Side-chain substitutions in a minibinder against a PH domain-containing protein

The target is a PH domain-containing protein from [Clostridium] fimetarium.

Target sequence: MCIWLMFEEFTPISLKLSNNQIVAEHLKVEYAINIDDIKEIKIITQLPRTQKRMGTGMDKLEKGSFSVDGYGDCDLCLNPQNKTFIVVTTASNTYFLSDEDNAVTQKVYEEVEKSNIIYH

Starting binder sequence: HNESEESEIEKAERRRELKRMIVFIAQQIYMKIMDELMEEKEKAEKNGDEKEVRRIMRIMMLVYLIIRQILEIILSAV

Co-folded model of the target and the binder:
Amino acid sequence: MCIWLMFEEFTPISLKLSNNQIVAEHLKVEYAINIDDIKEIKIITQLPRTQKRMGTGMDKLEKGSFSVDGYGDCDLCLNPQNKTFIVVTTASNTYFLSDEDNAVTQKVYEEVEKSNIIYH
Amino acid sequence: HNESEESEIEKAERRRELKRMIVFIAQQIYMKIMDELMEEKEKAEKNGDEKEVRRIMRIMMLVYLIIRQILEIILSAV
């Protein structure tokens, strides 16, 4: 029985803003997305169907490369049991992210949206 | 002002730290139990006792499921 996979699944994920970046952490910094590179950010409450390409796909954790219905191949760091997720689109990639706390995910979205409005 | 927002972020960070501690402790308990079961499994293998090997493997699977369920309950309460 692989002990690391179980404890990886239960180790909380983190989504935060630092140094003008959206930072998705789990066991390390998984993704760092420069806010200036963001073309679109959305908040969603229903995760589309996902299929793992490479990474970790467990009940409480989807991390790595996944195919997401309607989006193609994306990078994920989220808990599929969350109610709130952000979708971050850059020129080269689309990310689906969440914090373990839905309120934190919402807060990150709001802060980035304020920043985006200023530049438009 | 963003003072209430900063307090919510601080609360989320404290919950995250508590959850990390809980996962770490559960990991240590699980590792200890599995080390003991692996030693017993090795003894049974050396003796050619295939029934005992299967029994130990079944217990290891049950320990995994029980600890997983305990973690689900505890972490959801935090």

All structures and binding effects here are computed rather than measured, so they may be mistaken.

Round 1 makes two substitutions in the binder's first helix, R20->Y and Q27->K, and the result is predicted to bind more tightly. R20 lies against target P12 and hydrogen bonds to the backbone of target P12 and H26. Y20 gives up the H26 bond but also covers target T11. K27 keeps the glutamine's contact with target F7 and reaches W4, while binder I9 and A12 settle against target V104 and D101, respectively. Broader packing may explain the gain, though neither substitution can be credited alone. This design becomes the current lead.

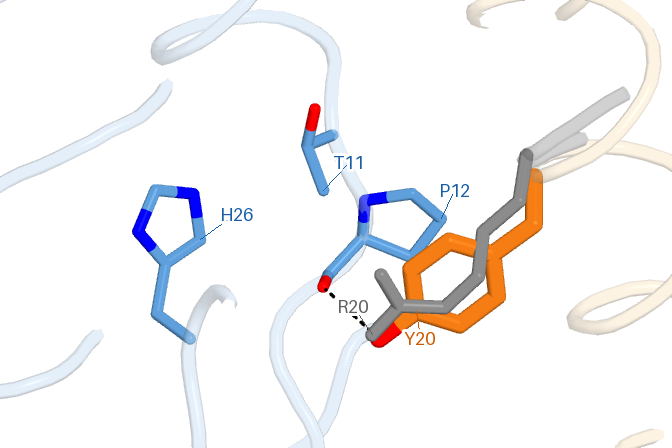
R20->Y beside target T11, P12 and H26, with the old side chain gray, the new one orange and target residues blue. Here and below, any dashes link polar atoms that lie close in one sampled model; the text counts only contacts that most of the models share.

Round 2 tries I9->K, and the predicted effect is negative. I9 rests on target A103, V104 and K107, whereas lysine finds no stable partner. This helical patch probably prefers a hydrophobic group to a second positive charge near its own K107. I9 stays.

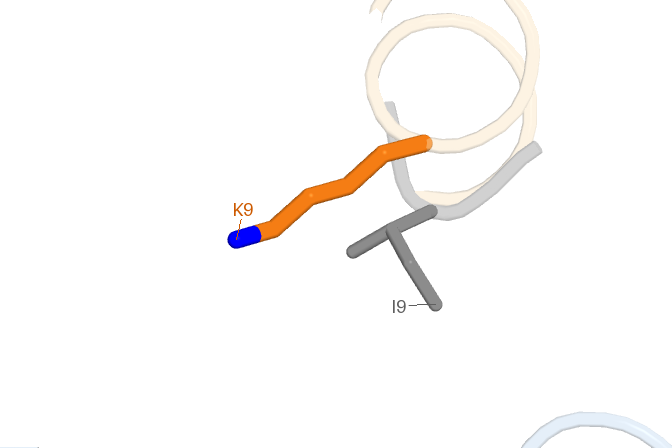
I9->K, with the old binder laid onto the new pose and no target residue close enough to draw.

In round 3, R68->Y in the second helix leaves predicted binding about the same. Tyrosine preserves the contacts with target M6 and F10 but loses the salt bridge to target E9, which suggests that the bridge is dispensable here. The current lead keeps R68.

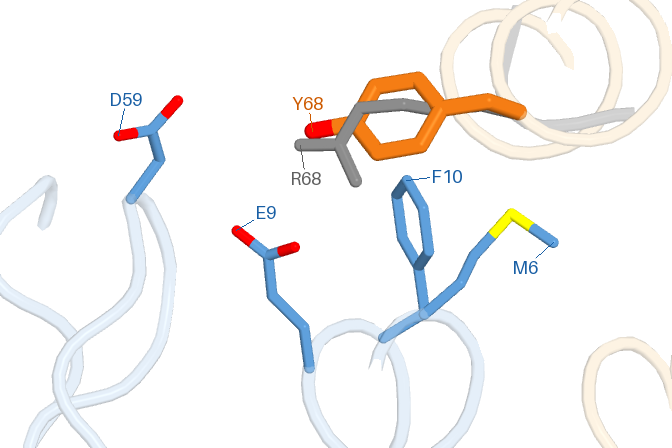
R68->Y among target M6, E9, F10 and D59.

Round 4 combines K19->H with K27->E and is inferior by the score. H19 trades a salt bridge with target E100 for a hydrogen bond to the backbone of target F10. E27 leaves target W4 for L5 and bonds to the backbone of M6 and F7, while binder V23 loses target F7. Removing two positive charges against an acidic target may outweigh the new bonds, but the two effects cannot be separated. Neither substitution is kept.

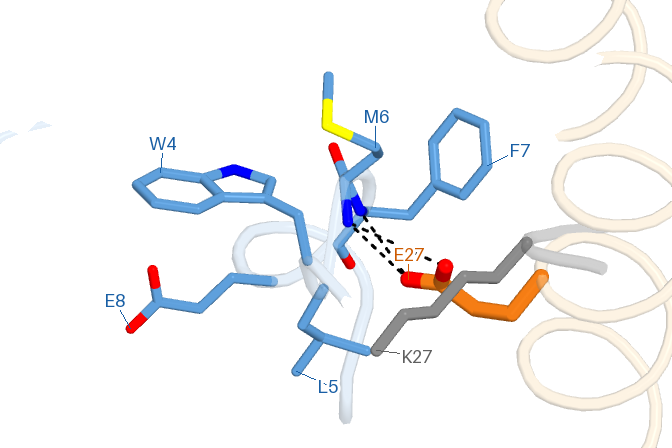
K27->E near target W4, L5, M6, F7 and E8.

Round 5, E5->S, has an essentially neutral predicted effect. E5 sits near the like charge of target E110, and serine only grazes target K107. Any repulsion at this end of the helix seems to cost little, and E5 remains.

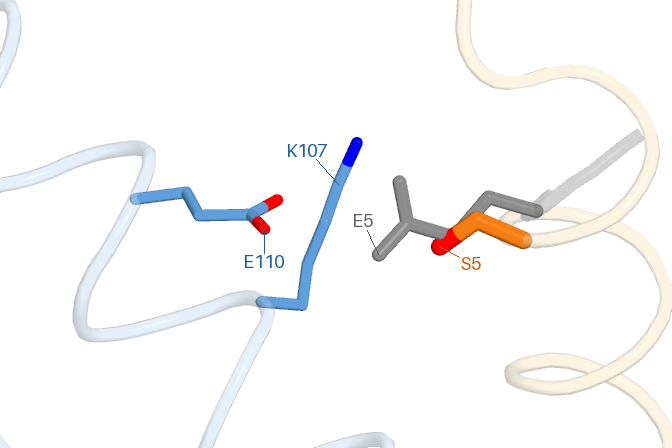
E5->S with target K107 and E110.

With A12->E in round 6, the binder is predicted to bind more weakly. Alanine fits against target D101, so glutamate puts one carboxylate beside another. Binder I9 also loses target V104, and binder R16 loses target P12. Repulsion and added bulk are both plausible causes, and A12 is retained.

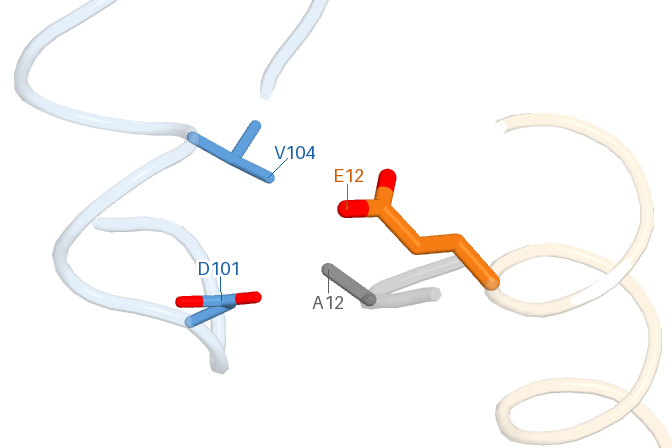
A12->E next to target D101 and V104.

Round 7 introduces E8->I, which is superior by the score. E8 has no lasting target contact, isoleucine only brushes target A103, and binder Y20 loses its backbone bond to target P12, so the contacts do little to explain the gain. Shedding a negative charge near an acidic surface may help. I8 joins the current lead.

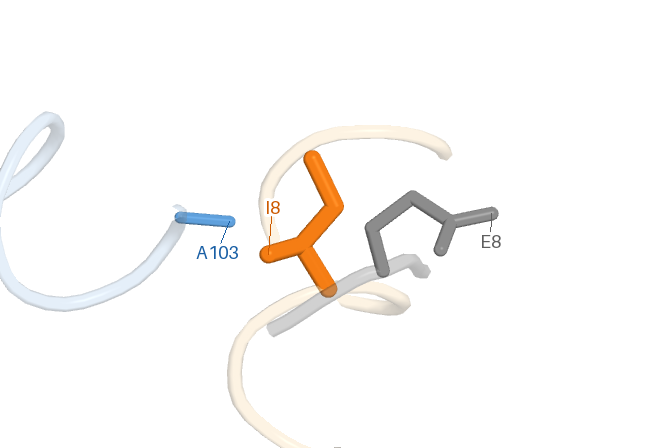
E8->I beside target A103.

Round 8 pairs R15->V with R68->M, and the predicted effect is strongly negative. V15 makes no stable contact where arginine forms a salt bridge with target D101. M68 lies against target F7 and F10 instead of M6 and F10, without the bridge to E9. Since round 3 tolerates losing that bridge, suspicion falls on position 15 or on the methionine's fit, but neither is tested alone. Both arginines stay.

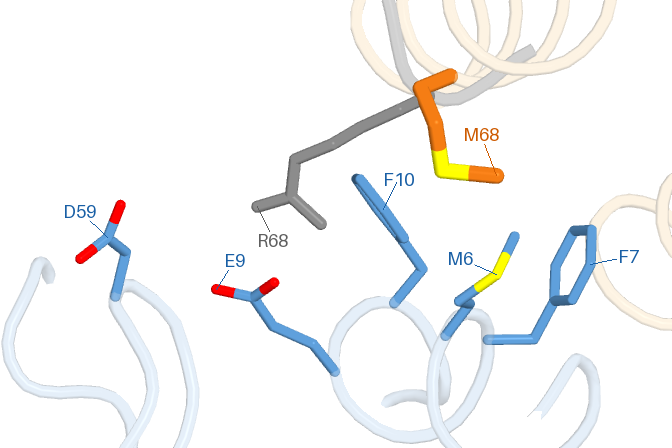
R68->M among target M6, F7, E9, F10 and D59.

Round 9 tests R68->F, and this variant is predicted to bind much more weakly. Phenylalanine spreads over target I3, M6, F7 and F10 and drops the E9 salt bridge. Tyrosine drops it too without penalty, albeit on an earlier lead, so the contacts do not account for the difference. The position may need a polar tip, which arginine and tyrosine share and phenylalanine and methionine lack. The substitution is discarded.

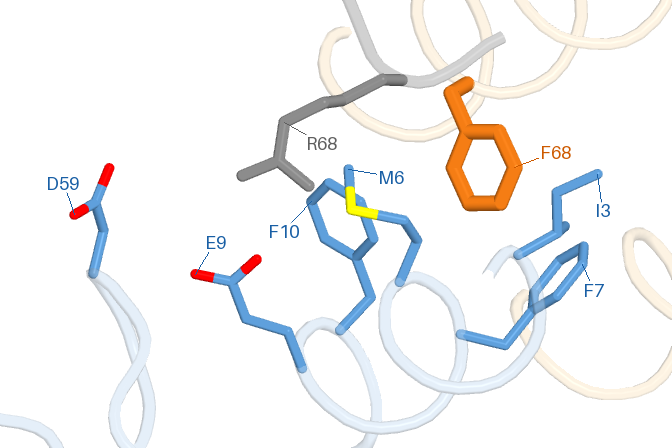
R68->F with target I3, M6, F7, E9, F10 and D59.

In round 10, A12->Q and V23->K together are far inferior by the score. The variant cannot be placed reliably on the target, so its contacts are unknown. In the current lead, which stands, A12 meets target D101 and V23 nestles against target F7 and F10. Crowding the first site or burying a charge at the second could each be responsible.

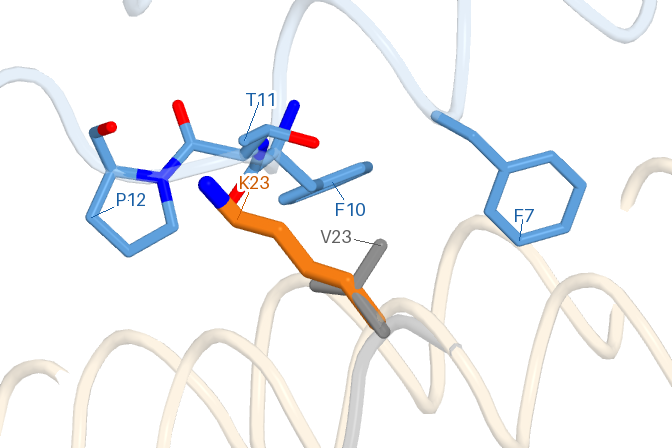
V23->K laid onto the earlier design's pose, with target F7, F10, T11 and P12.

Round 11 makes I9->L, with no appreciable change in predicted binding. Leucine touches target V104 and K107 just as isoleucine does. Taken with round 2, this suggests that hydrophobic character matters more here than branching. I9 is kept.

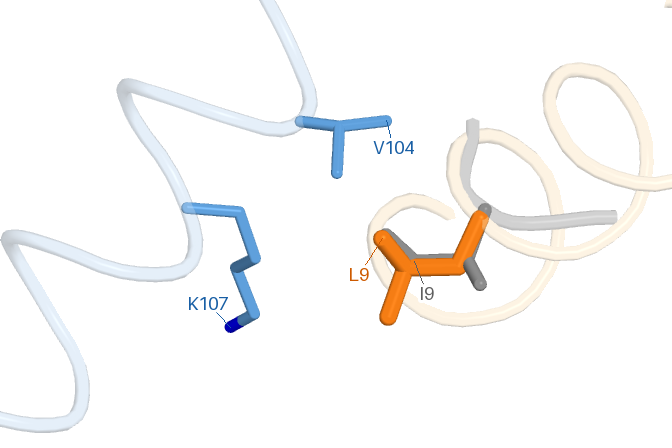
I9->L against target V104 and K107.

Round 12 brings R16->Y and Y64->N, giving a design predicted to bind far more weakly. Y16 still contacts target P12 and S14, but replaces the salt bridge to target D99 with hydrogen bonds to D99 and the D101 backbone. N64 touches target I3 instead of M6, and binder I9, A12 and K19 each lose some packing. The lost charge pair, the lost ring on target M6, or both may be to blame. Neither substitution goes forward.

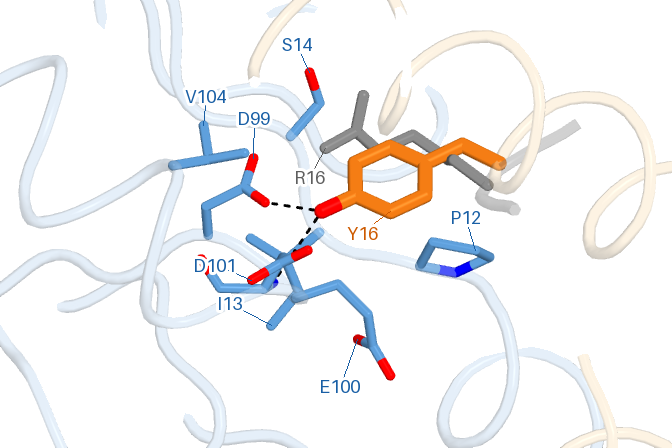
R16->Y near target P12, S14, D99, E100 and D101.

The predicted effect of V23->H in round 13 is strongly negative. No dependable binding geometry emerges, so there are no new contacts to compare. A larger, polar ring probably fits poorly where valine meets target F7 and F10, and V23 stays.

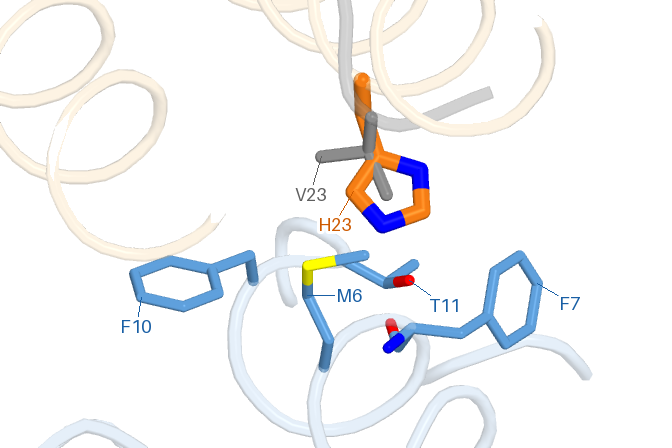
V23->H with target M6, F7, F10 and T11.

Round 14, A12->G, comes out far inferior by the score. Glycine loses the contact with target D101 and only skims target E100, and a new salt bridge from binder R68 to target D59 does not compensate. Alanine, which is retained, likely fills a small space while supporting the helix better than glycine can.

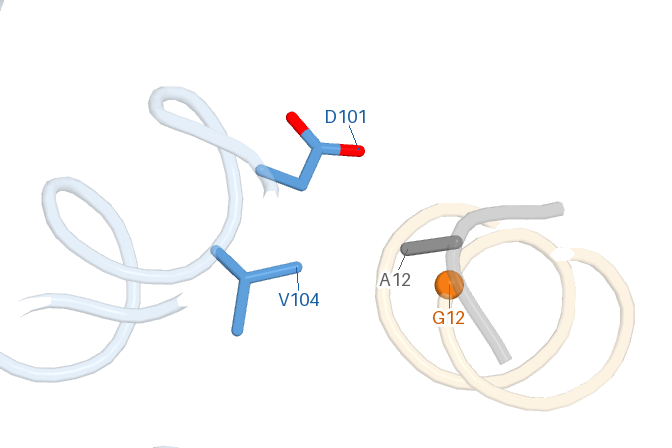
A12->G beside target D101 and V104.

In round 15, V23->M is predicted to bind more weakly. Methionine keeps target F7 and F10 and extends to T11, while target F7 gains binder A26 but loses binder Y30. The longer side chain seems to disturb the neighbouring fit, although it is tolerated better than polar histidine. The current lead is unchanged.

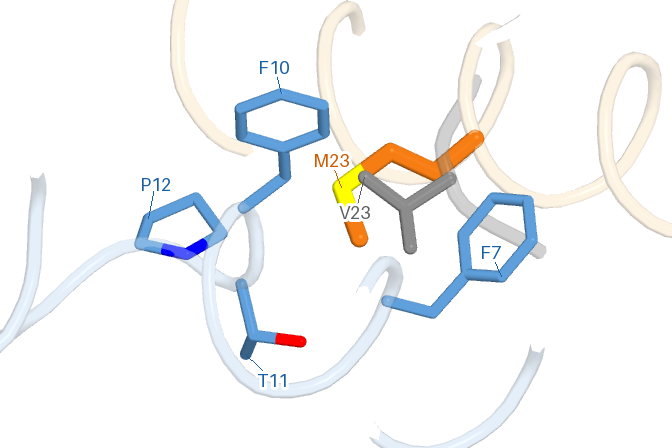
V23->M among target F7, F10, T11 and P12.

Round 16 couples A12->G with Y64->F, for a large negative predicted effect. A12 and Y64 contact target D101 and M6, respectively, but the variant's placement is too uncertain to say what replaces those contacts. A12->G is already very costly alone, so little can be learned about F64. Both are dropped.

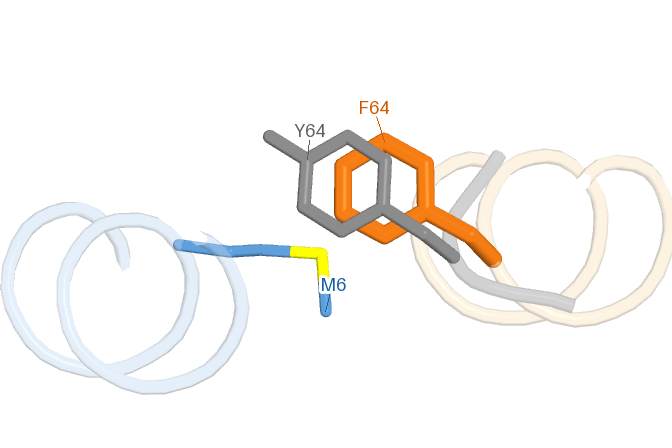
Y64->F next to target M6.

Round 17 makes I67->M in the second helix, and the design is predicted to bind more tightly. Isoleucine scarcely reaches target M6 and F7, whereas methionine lies against both, and binder Y30 and L71 also gain contact with target M6. The longer, flexible side chain appears to complete a hydrophobic cluster. M67 enters the current lead.

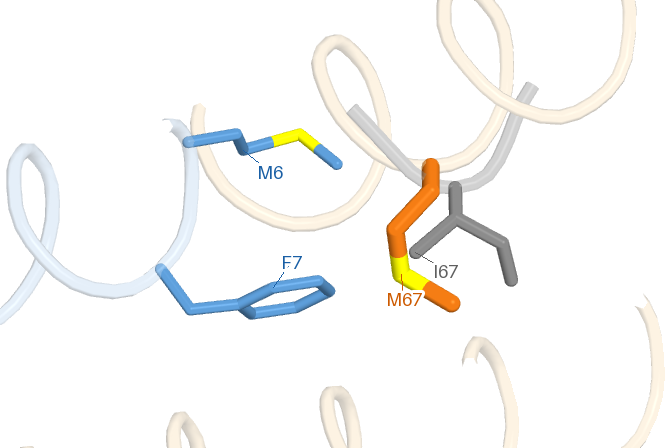
I67->M beside target M6 and F7.

Round 18 tries R16->N, which is inferior by the score. Asparagine touches target P12 and E100, but loses the arginine's contact with target S14, its bond to the I13 backbone and its salt bridge with D99. Both reach and positive charge probably matter at this acidic loop, so R16 stays.

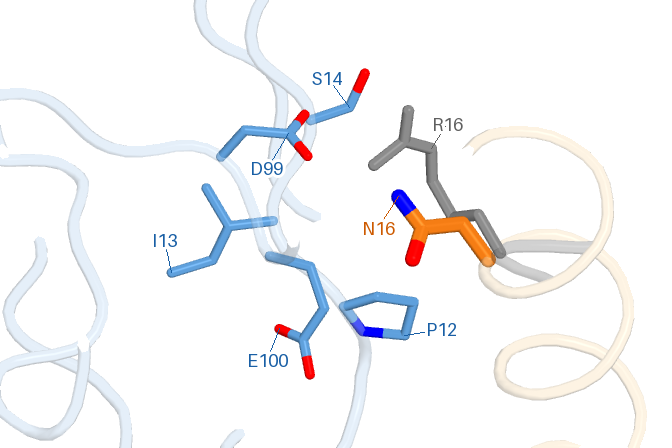
R16->N with target P12, I13, S14, D99 and E100.

The best design overall comes from round 17 and carries E8->I, R20->Y, Q27->K and I67->M. It is predicted to bind far more tightly than the start, with a confidently modelled interface.

Final binder sequence: HNESEESIIEKAERRRELKYMIVFIAKQIYMKIMDELMEEKEKAEKNGDEKEVRRIMRIMMLVYLIMRQILEIILSAV

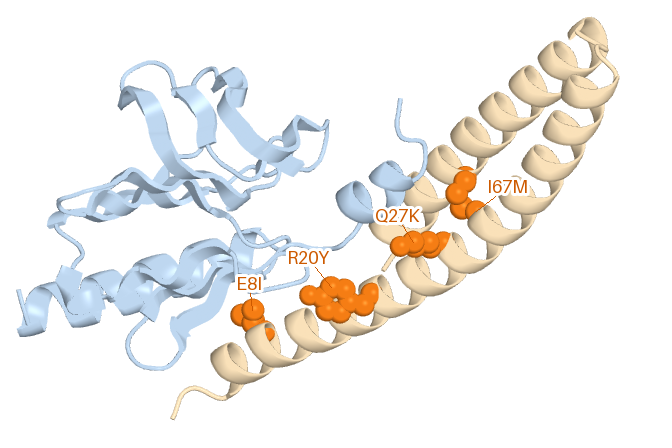
The final complex, with the target pale blue, the binder pale orange and side chains that differ from the start as orange spheres.

The predictions favor a binder that wraps target M6, F7 and F10 in hydrophobic side chains, here V23, Y30, Y64, M67, L71 and L75. Position 23 does best with compact valine, while 67 benefits from methionine's reach. At the rim, binder Y20 and K27 are favored as a pair, covering target T11, P12 and F7, and position 68 accepts arginine or tyrosine.

Toward the target's acidic D99, E100 and D101, the predictions favor long, positive side chains at binder positions 15, 16 and 19, although only R16 is tested alone. Nearby, the binder does best with alanine at 12, isoleucine or leucine at 9, and isoleucine rather than glutamate at 8. The predictions argue against glycine or glutamate at 12, lysine at 9, larger or polar residues at 23, phenylalanine at 68, and trading the salt bridges to the acidic loop for neutral hydrogen bonds.